Editing an antibody Fv against a Ner winged helix-turn-helix protein

The target is a Ner winged helix-turn-helix DNA-binding domain-containing protein from Deltaproteobacteria bacterium RIFOXYD12_FULL_56_24: MDNQKPPQKPAERRAWIKYRLELAGYNFAKLSREHGLYRTAAKIALDKPYPRMERAIAEKIGVPPEVIWPERYQPVKQNSKRRRHKQ

The starting binder is an antibody Fv: VH: QVQLQESGPGLVAPSQSLSITCTVSGFSLTSYDVNWVRQPPGKGLEWLGMIESDGDTYYNSALKSRLSISKDNSKSQVFLKMNSLHTDDTARYYCARAYKDGLDYWGQGTTLTVSS VL: DIVLTQSPASLSASVGETVTITCRASGNIRKFLAWYQQKQGKSPQLLVYSASNLADGVPSRFSGSGSGTQYSLKINSLQPEDFGSYYCQHGWSDPSTFGGGTKLEIK

The site spans helices and loops and is rich in basic side chains. At the start, acidic residues in VH CDR-H2 meet target K18, R39 and K43, while VL rests against target R33, G36 and Y38 and forms a salt bridge with R39.

All structures and binding outcomes described here are computed predictions, not measurements. Binder residues carry a VH or VL label, and numbering runs sequentially along each chain. Each variant is built on and compared with the template, meaning the best design so far.

1. VL W92 in CDR-L3 lies against target R33 and G36. What happens when VL W92G removes its side chain? Result: The edit is predicted to stabilize the complex, and this variant becomes the template. VL G92 makes a backbone-to-backbone hydrogen bond with target R39, which also gains a salt bridge to VH D33. VL I2 now meets target R33, and VL R30 meets target G36. Losing the bulky ring probably lets the loop bring its main chain up to the target.

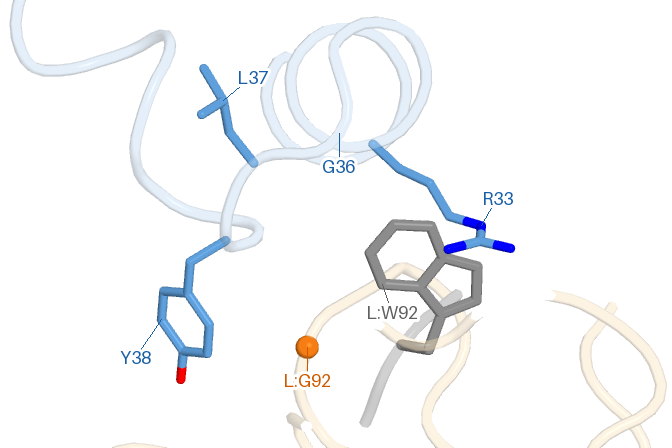
VL W92G, with the old side chain in gray, the new residue in orange, and target R33, G36, L37 and Y38 in blue. Only one of the repeated predictions is pictured each time, with dashes for its possible hydrogen bonds; the text counts only contacts that most of the models share.

2. VL G92 bonds to the backbone of target R39. How does adding a small polar side chain, VL G92S, fare? Result: Serine is predicted to destabilize the complex, so glycine stays. The backbone hydrogen bond shifts to target R33, and VH D33 loses target R39, although VL D94 gains salt bridges to those arginines. Since glycine beats serine as well as tryptophan, its minimal size or backbone freedom seems to matter here.

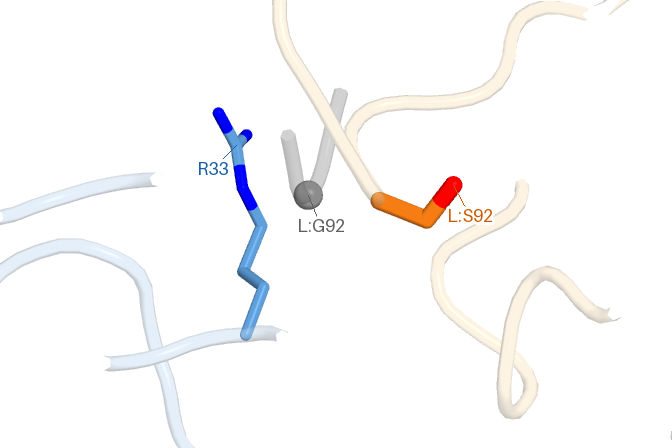
VL G92S beside target R33, with the old binder overlaid on the new pose.

3. VL R30 in CDR-L1 touches target G36 and sits near the like charge of target R33. What does VL R30P do? Result: Predicted stability is about the same, and the template is kept. Proline still rests on target G36. Removing the positive charge brings no evident benefit, which suggests that any repulsion costs little.

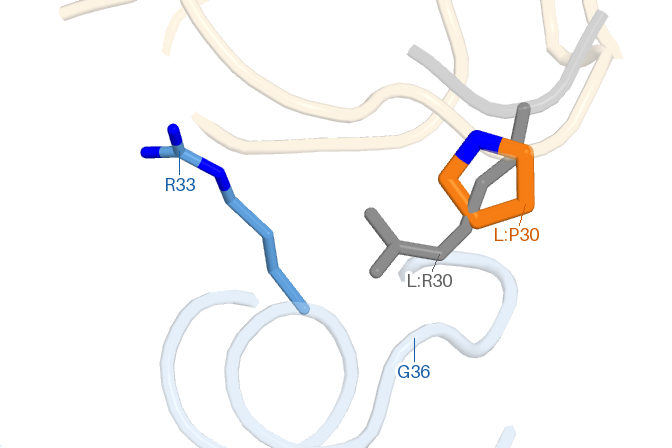
VL R30P with target R33 and G36.

4. VH D33 in CDR-H1 forms a salt bridge with target R39. What follows from the switch to its neutral amide, VH D33N? Result: This variant is predicted to destabilize the complex and is set aside. Asparagine holds no lasting contact with the target, and VH M50 loses its packing against target R39. New hydrogen bonds from VL R30 and VL S93 apparently do not compensate. Because the shape hardly changes, the missing charge is the likely cause.

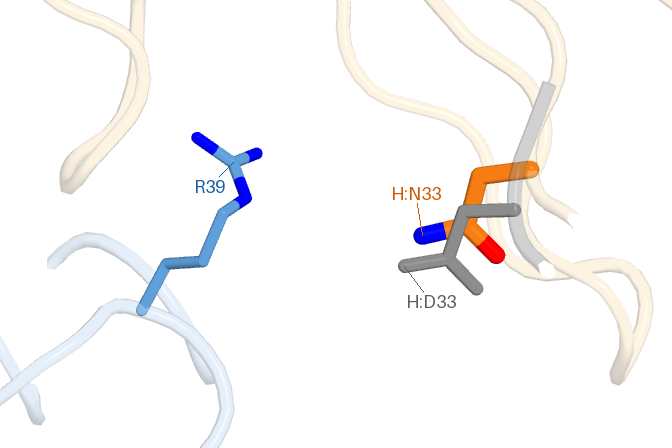
VH D33N with target R39.

5. VL R30 still lies against target G36, close to target R33. What is the effect of a hydrophobic replacement, VL R30L? Result: The complex is predicted to be about as stable as before, so arginine remains. Leucine keeps the contact with target G36, while VL I2 slips away from target R33. Arginine, proline and leucine all reach that glycine, so the contact seems to ask for little specific chemistry.

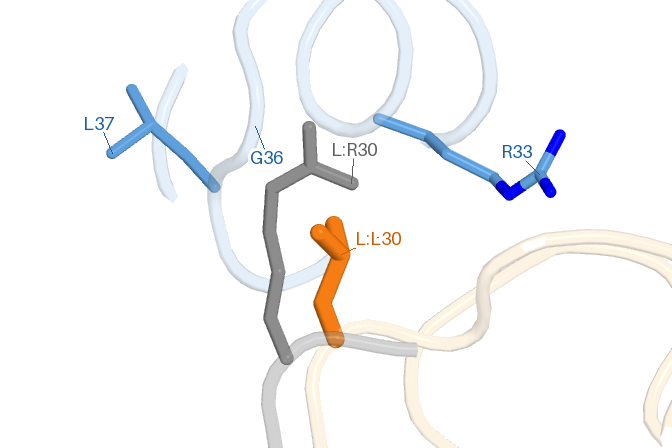
VL R30L with target R33, G36 and L37.

6. VH E52 forms salt bridges with target R39 and K43, VL G27 grazes target R33, and VL D94 hydrogen-bonds to target N27. How does VH E52D with VL G27W/D94L compare? Result: Together the edits are predicted to destabilize the complex, and none is kept. The shorter VH D52 reaches target K43 but no longer R39, and VL W27 finds no steady partner. VL L94 trades the bond to target N27 for packing against A29 and R39 and a backbone hydrogen bond to R33. Shortening one acid and removing another may be costly on this basic surface, but the effects cannot be separated.

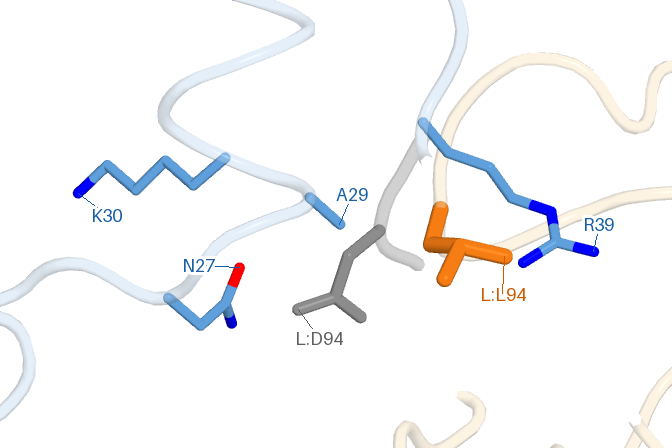
VL D94L with target N27, A29, K30 and R39.

7. VL P95 in CDR-L3 has no lasting contact with the target. What comes of VL P95E? Result: Glutamate is predicted to stabilize the complex and enters the template. It makes no steady contact either, though VH Y58 gains a hydrogen bond to the backbone of target A29. Direct contacts at the edited position do not explain the gain. A freer loop or added negative charge near a basic target might contribute.

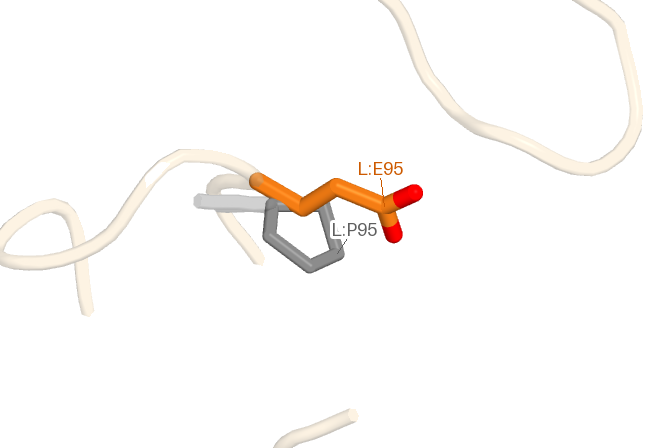
VL P95E, with no target residue near enough to be drawn.

8. VH D56 in CDR-H2 lies against target K18 and K43 and forms salt bridges with them. What happens with VH D56S? Result: The edit is predicted to destabilize the complex greatly, and aspartate stays. Serine only brushes the lysines. Elsewhere, VH D101 loses target Y38, VL S93 loses target R33, and VL D94 exchanges target N27 for R33. The acid probably anchors CDR-H2 in a way that a short, neutral side chain cannot, helping to position the other loops.

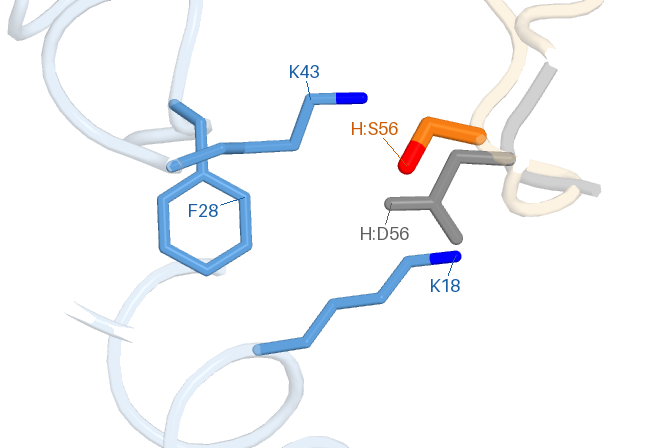
VH D56S with target K18, F28 and K43.

9. VH M50 rests on target R39, VH D56 pairs with target K18 and K43, and VH K100 has a backbone hydrogen bond to target Y38. What does VH M50Q/D56W/K100I bring? Result: The combination is predicted to destabilize the complex severely and is dropped. No reliable binding pose emerges, so new contacts cannot be described. Losing the VH D56 acid is a plausible contributor, given variant 8, though the other edits may also matter.

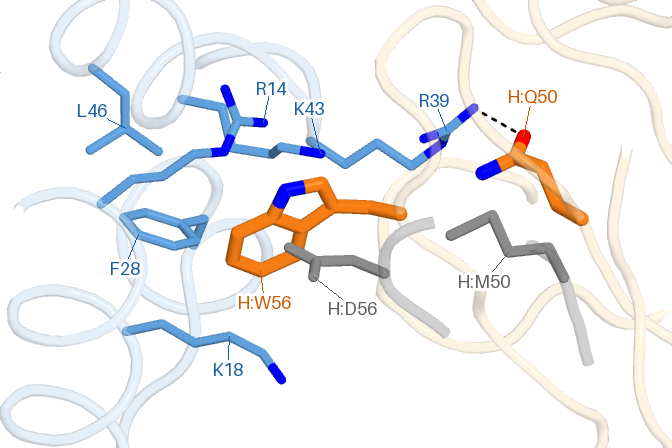
VH M50Q/D56W with target R14, K18, F28, R39, K43 and L46.

10. VH Y32 in CDR-H1 makes no persistent contact with the target. How does VH Y32S fare? Result: The prediction is essentially unchanged, and the template keeps tyrosine. Serine also stays clear of the target, so the ring appears to contribute little to this interface.

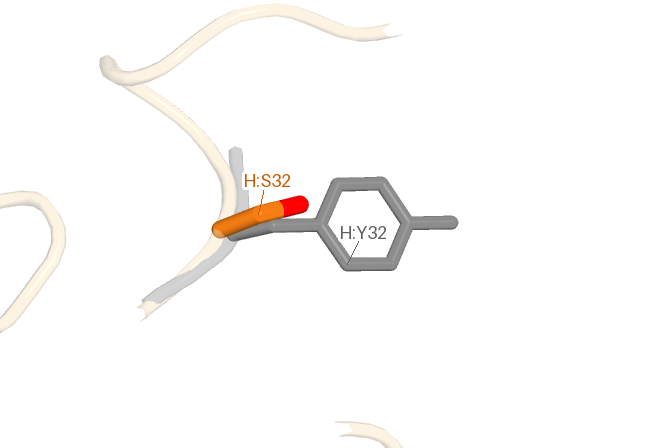
VH Y32S, with no target residue close enough to show.

11. VH D33 still pairs with target R39 now that the template carries VL P95E. What does VH D33N do in this setting? Result: Once again it is predicted to destabilize the complex and is not adopted. Asparagine makes only glancing contact with target R39, and VH Y58 loses its hydrogen bond to target A29. The repeat supports the inference that the negative charge is useful here.

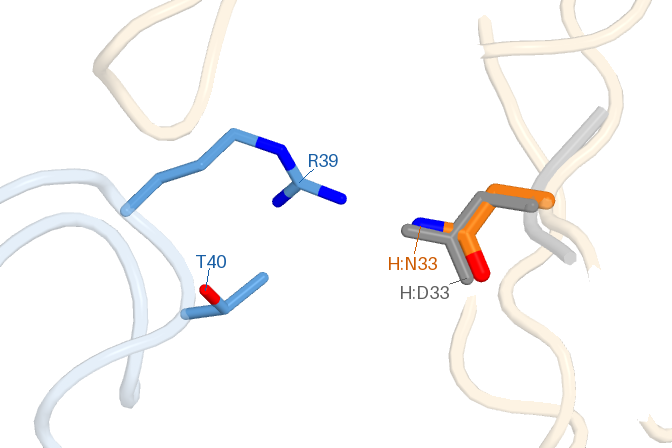
VH D33N with target R39 and T40.

12. VH Y58 lies against target N27 and A29 and bonds to the A29 backbone, VH K100 has a backbone hydrogen bond to target Y38, and VL G91 skims target Y38 and R39. What follows from VH Y58F/K100R with VL G91L? Result: This set is predicted to stabilize the complex, and all three edits join the template. VH F58 and VH R100 touch the target only lightly. Target R33, however, gains a backbone hydrogen bond from VL L91, a salt bridge from VH D101 and packing from VL F32, which also meets target G36. The salt bridge from VH D33 to target R39 is lost, as is some packing by VH D56 and VL R30. Closer engagement of target R33 may outweigh these losses, but no single edit can be credited.

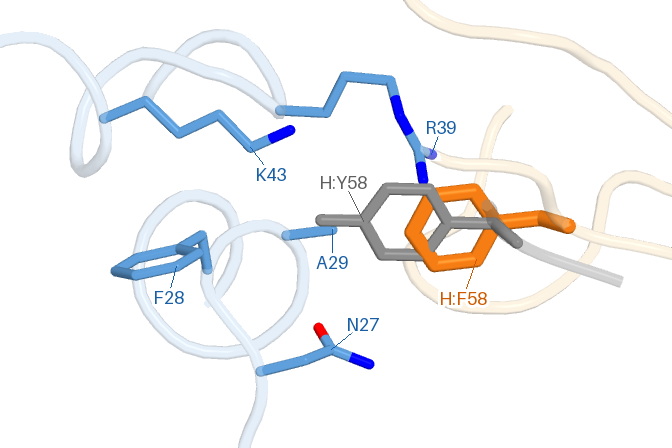
VH Y58F with target N27, F28, A29, R39 and K43.

13. VH D54 forms salt bridges with target R14 and K43, and VL L91 has a backbone hydrogen bond to target R33. VL S93 nestles against target A29, K30 and R33, with a backbone hydrogen bond to R39. How does VH D54E with VL L91N/S93G compare? Result: These edits are predicted to destabilize the complex strongly, leaving the template as it is. The pose is too uncertain for contacts to explain why. A longer acid might fit poorly, or CDR-L3 might lose its shape and packing.

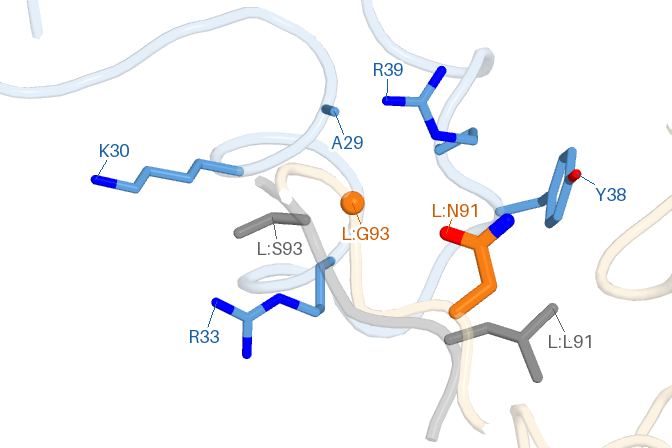
VL L91N/S93G with target A29, K30, R33, Y38 and R39.

14. VH R100 grazes target Y38, while VL L91 and VL G92 make backbone hydrogen bonds to target R33 and R39, respectively. What is the effect of VH R100K with VL L91S/G92W? Result: The variant is predicted to destabilize the complex by a wide margin and is discarded. VH K100 regains its backbone bond to target Y38, VL S91 hardly reaches the target, and VL W92 leans on target R33. That arginine loses VH D101 and VL F32, pairing with VL D94 instead. The arrangement from variant 12 seems to come undone. Tryptophan is a suspect in light of variant 1, but is not isolated here.

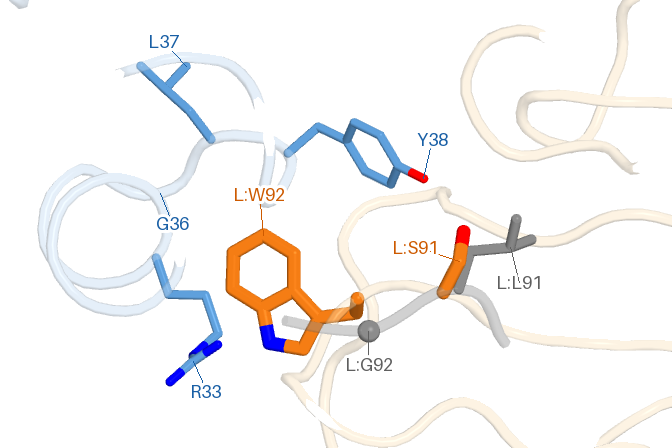
VL L91S/G92W with target R33, G36, L37 and Y38, the old binder overlaid on the new pose.

15. VL D94 hydrogen-bonds to target N27 and forms a salt bridge with target K30. What comes of VL D94H? Result: Histidine is predicted to destabilize the complex sharply, so aspartate is retained. The bond to target N27 survives, but the salt bridge disappears. VL F32 also loses target L37, and VL S93 loses target R33. Hydrogen bonding alone seems unable to replace the charge, a reading consistent with the leucine in variant 6.

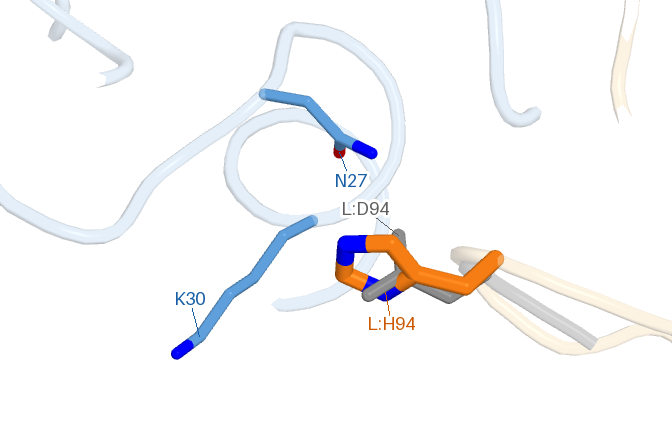
VL D94H with target N27 and K30.

16. VH R100 in CDR-H3 has only a faint contact with target Y38. What does VH R100P do? Result: Predicted stability stays about level, and the template is unchanged. Proline sits against target Y38 without an evident net gain, suggesting that a positive charge is dispensable at this position.

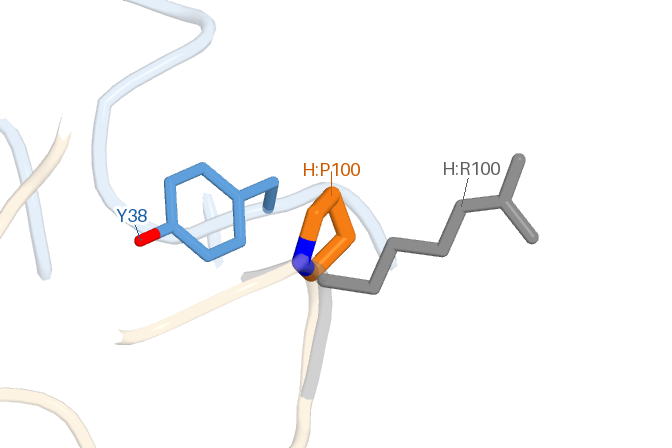
VH R100P with target Y38.

The best design overall is variant 12, which carries VH Y58F/K100R and VL G91L/W92G/P95E. It is predicted to form a far more stable complex than the starting Fv, with moderate confidence in the modelled interface. Its sequence is: VH: QVQLQESGPGLVAPSQSLSITCTVSGFSLTSYDVNWVRQPPGKGLEWLGMIESDGDTFYNSALKSRLSISKDNSKSQVFLKMNSLHTDDTARYYCARAYRDGLDYWGQGTTLTVSS VL: DIVLTQSPASLSASVGETVTITCRASGNIRKFLAWYQQKQGKSPQLLVYSASNLADGVPSRFSGSGSGTQYSLKINSLQPEDFGSYYCQHLGSDESTFGGGTKLEIK

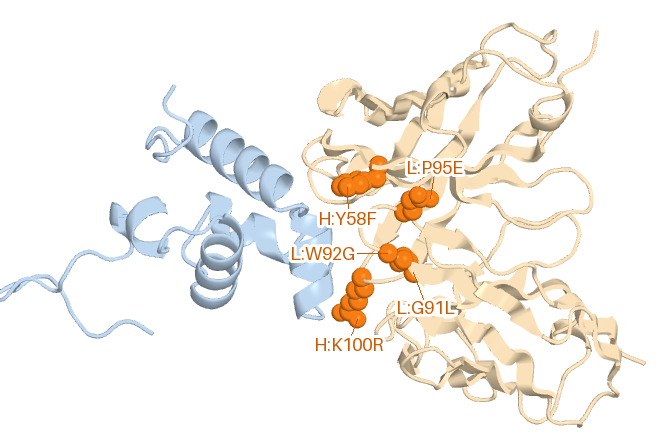
The whole final complex, with the target in pale blue, the binder in pale orange and the side chains that differ from the start as orange spheres.

What does this target want from a binder? The predictions favor acids facing its lysines and arginines. VH E52, D54 and D56 together engage target R14, K18, R39 and K43, while VH D101 pairs with target R33 and VL D94 with target K30. Single edits give the strongest support to VH D56 and VL D94. Aspartate is also preferred to asparagine at VH 33, although that comparison precedes its change of partner from target R39 to Y38.

In CDR-L3, the predictions favor glycine at VL 92 for a backbone bond to target R39, and glutamate over proline at VL 95. VL L91 is supported only together with VH F58 and R100. Packing comes from VH M50 on target R39, the VL F32 ring on target R33, G36 and L37, and the small VL S93 on target A29, K30 and R33. VL 30, VH 32 and VH 100 tolerate the single edits tried. The changes to avoid, by these predictions, are neutralizing the interface acids and putting a side chain back at VL 92.